Biochemist: What surface does this minibinder cover on its target, Trafficking protein particle complex subunit 2-like protein from Hymenoptera?

The target sequence is: MAVCVAVIGKDNSPKYIRCVDESSALQFHCKVHTSIDIIEEKLNVGNKAATDIRDLYLNLLYATEEYKIYGYATNTKIKFIIVLHSSNVSLRDNDVKMIFKKLHAAYSNAVCNSFYIPGDQLNSRQVQSI

The starting binder is: SAALYARIRRLQRMIMRELDMIFRTGLILLSMGDSDSPAWKYYMRRFDRHDARMNRLIAELQRVKRQLAEALARERRANN

Co-folded model of the target and the binder:
Amino acid sequence: MAVCVAVIGKDNSPKYIRCVDESSALQFHCKVHTSIDIIEEKLNVGNKAATDIRDLYLNLLYATEEYKIYGYATNTKIKFIIVLHSSNVSLRDNDVKMIFKKLHAAYSNAVCNSFYIPGDQLNSRQVQSI
Amino acid sequence: SAALYARIRRLQRMIMRELDMIFRTGLILLSMGDSDSPAWKYYMRRFDRHDARMNRLIAELQRVKRQLAEALARERRANN
């Protein structure tokens, strides 16, 4: 069962968080922050090596006995983090990558195309962070 | 032009509702252990349906934004 999904802007501020069980939300903030640190380290190595940034699409960041934490980082440094129970078995890595790619495309389409209004200075700061 | 602003805001709300359904359906898919199951195929179809619906709403929003830009340009000329 998926537990939490988070979208993190390139400034590392959270832009979207959904948890299946809201009573667990606090415990997953720590996991999100740890995941940001791991992704940032992998991006820094990838910037030096160039090929490693694409490896974040592969995307198990770390696991504990209770949870698996998956991450996806875009070239624009927007990050997607998903926390699953470890008892959630064996969805194939390609299926996970496909869902991440679909979520990224949907988020980008919604945010990039929906919040600017002509004649209005409403350029939402949430939209600008993606 | 007030009508066009109201329609834009309504479309934005509808788009955000579809995005939320896309993310909720994505979480359901990621929670499953078997991408070959009928349940997976059902939720994948729901995911794709919400995505298609959102893209139609985005296209309509872009049409209404163009109408608003034209209305504002006409108002500027009329005020001169």
């Amino acid at each position: 069962m998926a537990v939490c999904v988070a979208v993190i802007g390139k400034d590392n501020s959270p832009k979207y968080i959904r948890c299946v069980d809201e009573s667990s939300a606090l415990q997953f903030h720590c996991k999100v922050h740890t995941s940001i640190d791991i992704i940032e380290e992998k991006l820094n190595v990838g910037n030096k090596a160039a090929t490693d940034i694409r490896d974040l699409y592969l995307n198990l960041l770390y696991a504990t006995e209770e949870y698996k934490i998956y991450g996806y980082a875009t070239n624009t440094k927007i990050k997607f983090i998903i926390v699953l129970h470890s008892s959630n078995v064996s969805l194939r890595d390609n299926d996970v990558k496909m869902i991440f790619k679909k979520l990224h495309a949907a988020y980008s389409n919604a945010v990039c195309n929906s919040f600017y209004i002509p004649g209005d200075q409403l350029n939402s700061r949430q939209v600008q962070s993606i | 032009s007030a009508a066009l602003y109201a329609r834009i805001r309504r479309l934005q709300r509808m788009i955000m509702r579809e995005l939320d359904m896309i993310f909720r359906t994505g979480l359901i898919l990621l929670s499953m252990g078997d991408s070959d199951s009928p349940a997976w195929k059902y939720y994948m179809r729901r995911f794709d349906r919400h995505d298609a619906r959102m893209n139609r709403l985005i296209a309509e929003l872009q049409r209404v934004k163009r109408q608003l830009a034209e209305a504002l340009a006409r108002e500027r000329r009329a005020n001169n």

Structural biologist: Its two helices cover a largely hydrophobic face formed by a target helix and the neighbouring strands, extending onto nearby loops. All the structures and binding effects here are computed predictions, with nothing measured at the bench.

Biochemist: Is F47Y, in the binder's second helix, something I'd regret ordering?

Structural biologist: Not really; predicted binding is about the same. The phenylalanine rests against target K102 and L103. Tyrosine stays against K102 and hydrogen-bonds to the backbone of both, while binder K65 loses its hydrogen bond to target N113. Gain and loss may cancel. The start remains the running best.

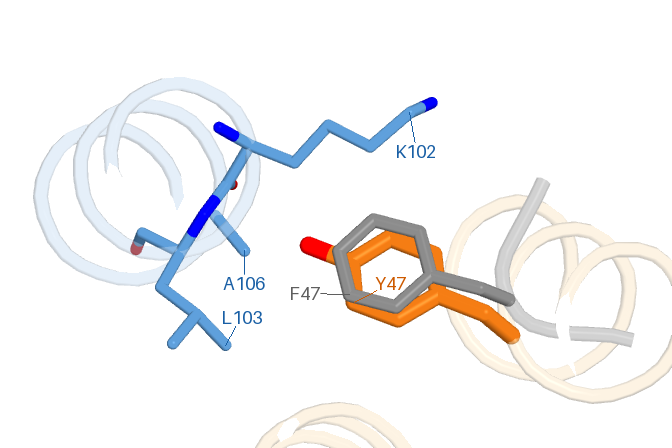
F47Y beside target K102, L103 and A106, with the old side chain gray, the new one orange and target residues blue. Dashes in these pictures mark polar contacts in a single prediction; the text goes by what most predictions agree on, which may be fewer bonds.

Biochemist: Can I order A73E without worrying about losing binding?

Structural biologist: Yes, binding is expected to hold steady. Near the end of the second helix, neither alanine nor glutamate makes lasting contact with the target, so the added charge has no evident partner. The mutation isn't kept.

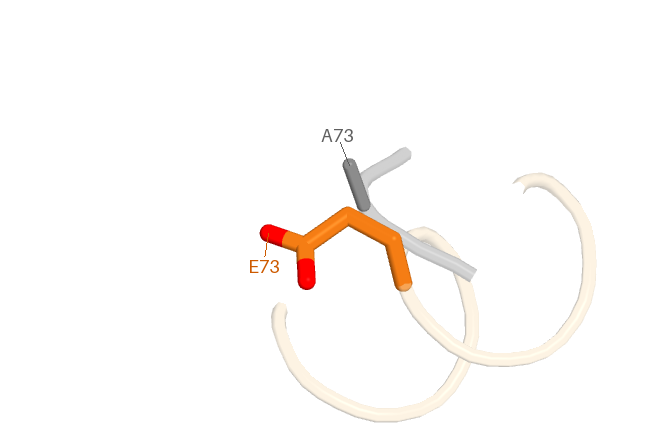
A73E, with no target residue close enough to be drawn.

Biochemist: If L19V and I22K were the only differences from the running best, would binding remain the same?

Structural biologist: No, it is predicted to decrease. In the first helix, L19 nestles against target A106, Y107 and A110, whereas the shorter valine only grazes the alanines. Binder residue 22 still meets target A106 as lysine, but binder M54 loses touch with target A110. Looser packing could be responsible, as could a charge beside a nonpolar patch. The pair doesn't separate these, and both mutations are dropped.

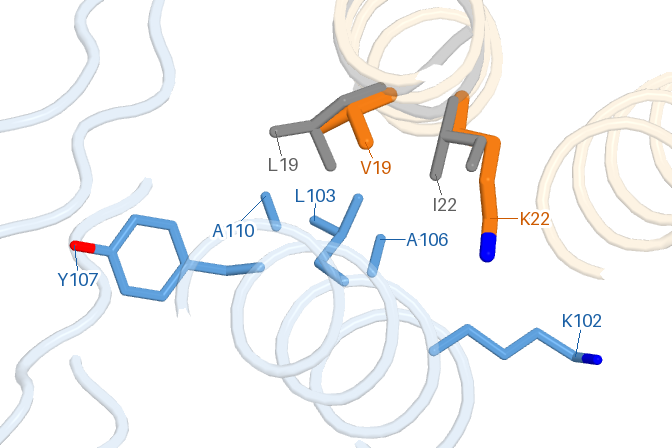
L19V and I22K with target K102, L103, A106, Y107 and A110.

Biochemist: Would I regret ordering M54N with N55A?

Structural biologist: Not really; modelled binding hardly moves. In the second helix, M54 lies against target A106 and A110, and N55 brushes target N109. Neither replacement holds a contact, although binder M44 picks up target M98 and I99. The lost contacts seem dispensable or compensated, and the running best stands.

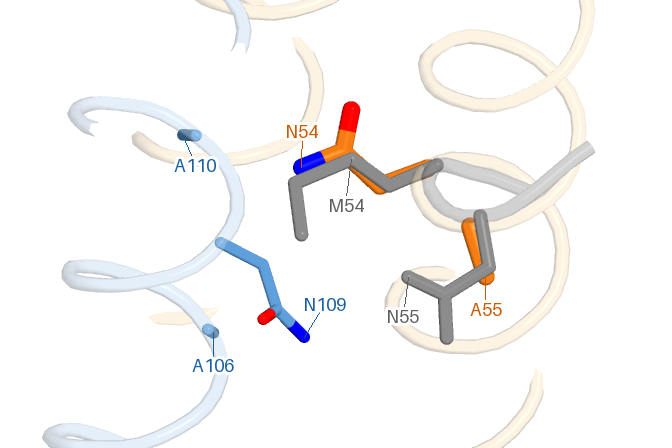
M54N and N55A opposite target A106, N109 and A110.

Biochemist: Can I order D34E without risking binding?

Structural biologist: Yes, it should hold steady, by the prediction. In the loop between the binder's helices, either acid only skims target L91, so the extra length seems to offer little. Binder W40 gains contact with target M98, but the variant isn't carried forward.

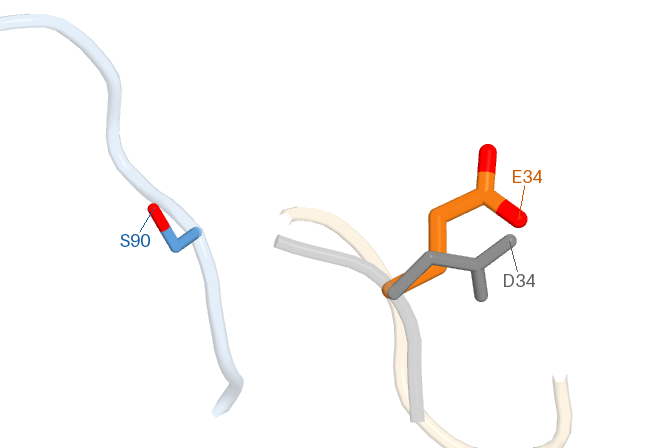
D34E near target S90.

Biochemist: With R24W as the only difference, would binding remain the same?

Structural biologist: Yes, it is computed to stay about level. Binder R24, in the first helix, sits near the like charge of target R18. Tryptophan removes that pairing and lies across target R18, C19 and V20, while binder D20 also settles against R18. That sounds favorable, so the contacts don't explain the flat result. R24 stays.

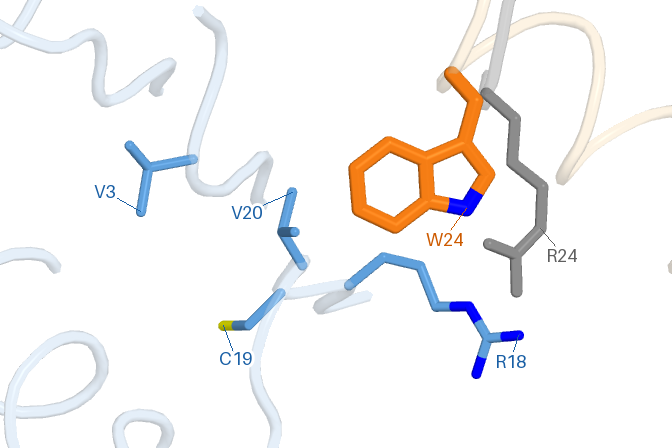
R24W with target V3, R18, C19 and V20.

Biochemist: Is A69K an order I'd regret, binding-wise?

Structural biologist: Not really; the prediction is essentially unchanged. Late in the second helix, alanine scarcely reaches target P118, while lysine's long chain leans on it. This peripheral contact apparently adds little, and alanine is retained.

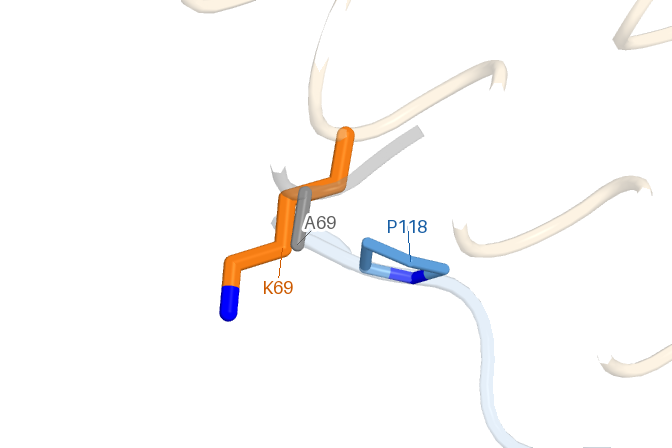
A69K beside target P118.

Biochemist: Can I order Y5F together with F47Y without losing binding?

Structural biologist: Yes, binding is expected to hold. In the first helix, residue 5 touches target I117 with or without its hydroxyl. Binder Y47 again hydrogen-bonds to the backbone of target K102 and L103, and binder R9 gains a salt bridge to target D120. These polar gains may barely repay the cost of displacing water. Neither mutation is kept.

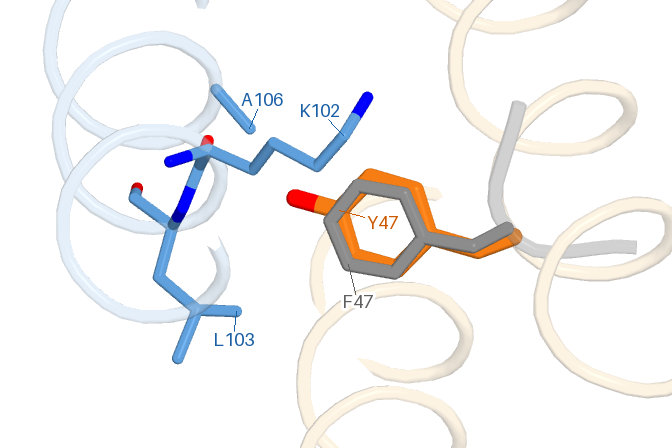
F47Y with target K102, L103 and A106.

Biochemist: If only L68Q changed, would binding stay the same?

Structural biologist: Yes, it is predicted to stay much the same. Both leucine and glutamine reach from the second helix to target P118, suggesting that this edge doesn't require a fully hydrophobic side chain. The running best keeps leucine.

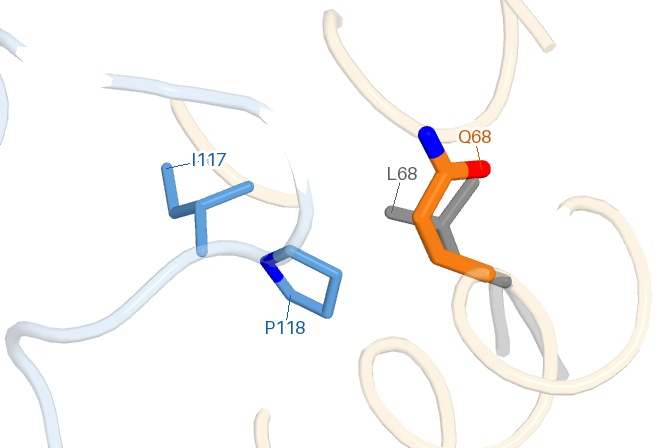
L68Q near target I117 and P118.

Biochemist: Would I be sorry to have ordered Y5R?

Structural biologist: Not really; computed binding is comparable. The tyrosine's contact with target I117 gives way to an arginine salt bridge with target D120, and binder M44 gains target M98. It looks like an even trade, so the start is still the running best.

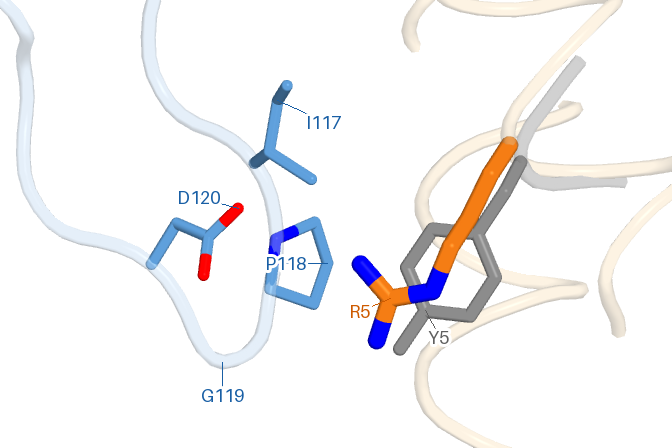
Y5R with target I117, P118, G119 and D120.

Biochemist: Can I order G26A without worrying about binding?

Structural biologist: Yes, binding is predicted to improve. Glycine, in the first helix, has only a glancing contact with target I99, whereas alanine sets its methyl group against target L103. It plausibly fills a small hydrophobic gap, and alanine also favors a helix more than glycine does. This variant becomes the running best.

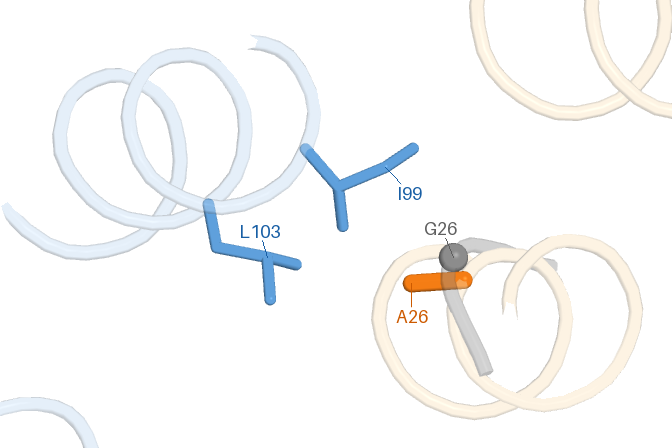
G26A beside target I99 and L103.

Biochemist: If L61T were the only difference from that new running best, would binding remain the same?

Structural biologist: Yes, roughly so in the prediction. Leucine in the second helix touches target S114, and the shorter threonine has no persistent contact. Leucine against a small polar residue may contribute little to begin with. L61T isn't adopted.

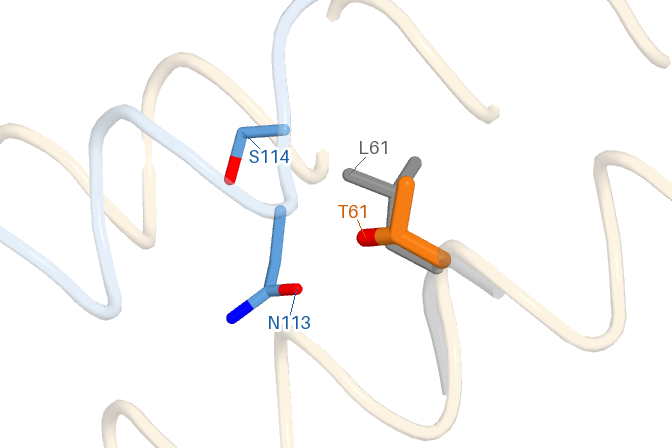
L61T opposite target N113 and S114.

Biochemist: Is A2K something I'd regret ordering?

Structural biologist: Not really; expected binding is about the same. At the beginning of the first helix, neither residue engages the target steadily. Binder L30 gains a backbone hydrogen bond to target N88, far from the mutation and without an obvious link to it. The running best is unchanged.

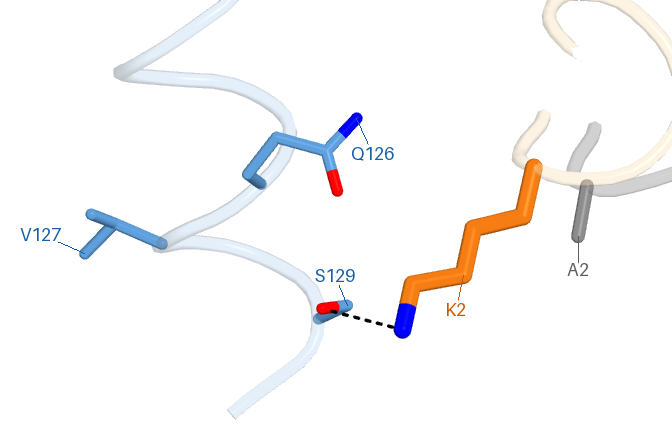
A2K with target Q126, V127 and S129.

Biochemist: Can I order L27V without fear of losing binding?

Structural biologist: Yes, modelled binding improves. Leucine in the first helix contacts target V3, C4, V5 and R18. Valine gives up C4, keeps the others and adds target V20, while binder L30 gains target V3. The compact side chain may let the helix settle differently against the strands. L27V joins G26A in the running best.

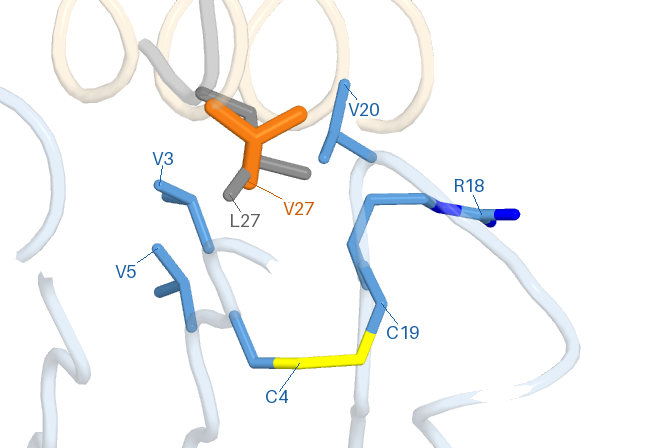
L27V among target V3, C4, V5, R18, C19 and V20.

Biochemist: If V27L and S31E were the only differences, would binding remain the same?

Structural biologist: No, it is predicted to increase. The restored leucine regains target C4 and keeps valine's partners, including target V20. At the end of the first helix, S31 only brushes target V3 and V20, whereas glutamate lies along V20 and hydrogen-bonds to target H85. Binder G33 also forms a backbone-to-backbone hydrogen bond with target L91, and binder M44 meets target M98.

This becomes the running best. It differs from the earlier G26A variant only by S31E, so glutamate appears to help alongside leucine, perhaps by anchoring the helix end.

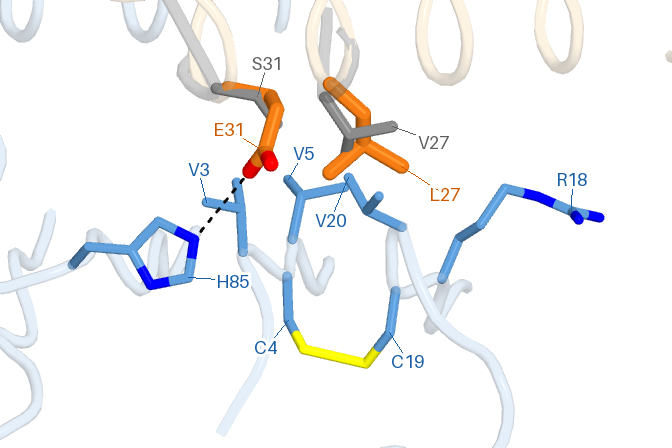
V27L and S31E with target V3, C4, V5, R18, V20 and H85.

Biochemist: Would I regret ordering M54Q?

Structural biologist: Not really; predicted binding barely shifts. Methionine sits against target A106 and A110, while glutamine only skims those and target N109. As with asparagine earlier, a polar residue seems tolerated here. Methionine stays.

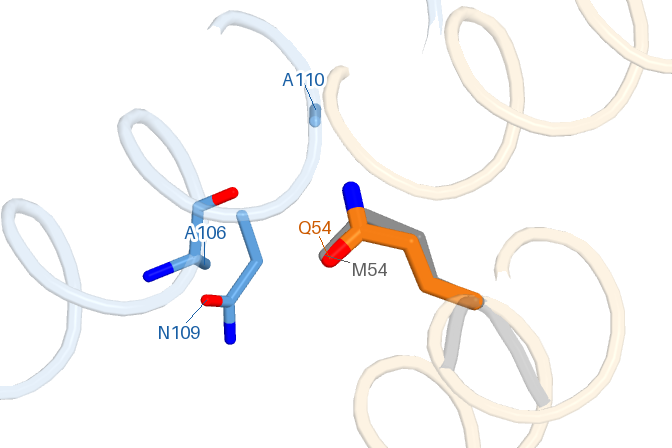
M54Q opposite target A106, N109 and A110.

Biochemist: Can I order F47N without worrying about losing binding?

Structural biologist: Yes, binding is expected to hold steady. Asparagine loses the ring's contact with target L103 but stays against target K102 and hydrogen-bonds to it, which may compensate. The mutation isn't carried forward.

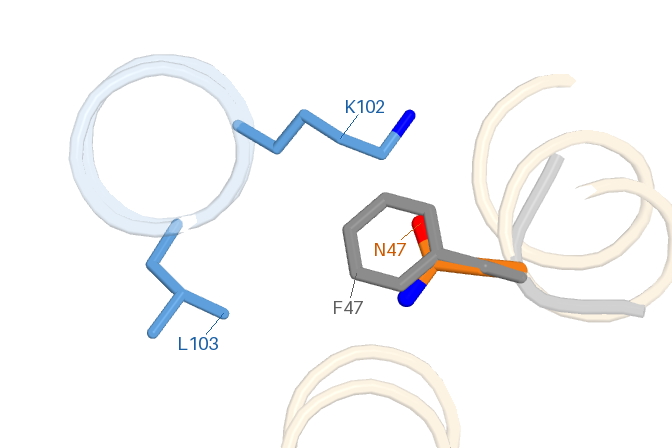
F47N beside target K102 and L103.

Biochemist: Which design comes out best overall?

Structural biologist: The one carrying G26A and S31E, with leucine back at position 27. Its predicted binding is far better than the start's, and its interface is modelled with confidence.

Its sequence is: SAALYARIRRLQRMIMRELDMIFRTALILLEMGDSDSPAWKYYMRRFDRHDARMNRLIAELQRVKRQLAEALARERRANN

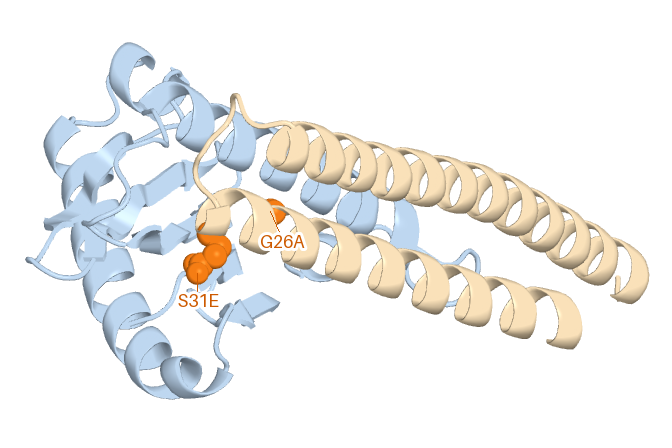
The whole final complex, with the target pale blue, the binder pale orange and the side chains that differ from the start as orange spheres.

Biochemist: So what does this target want from a binder?

Structural biologist: The predictions favor a closely fitted hydrophobic face on the first helix. That means alanine over glycine at binder position 26, against target L103, and an aliphatic residue at 27, against the target's strands. Valine does better there alongside binder S31, but is untested with E31. At binder position 31 they favor glutamate, long enough to reach target V20 and H85.

Binder L19 covers target A106, Y107 and A110, binder F23 meets target V5, V7, Y16 and L103, and binder L30 and W40 contact target I99. Around these, binder D20, D36 and D48 pair with target R18, R92 and K102, respectively. Apart from L19, none of these is varied, so their value is inferred from contacts alone.

Binder positions 5, 47, 54, 61 and 68 accept polar replacements, and extra contacts at 24 or 69 bring no predicted gain. The thing to avoid is shortening L19 while putting a charge at 22, a combination predicted to weaken binding.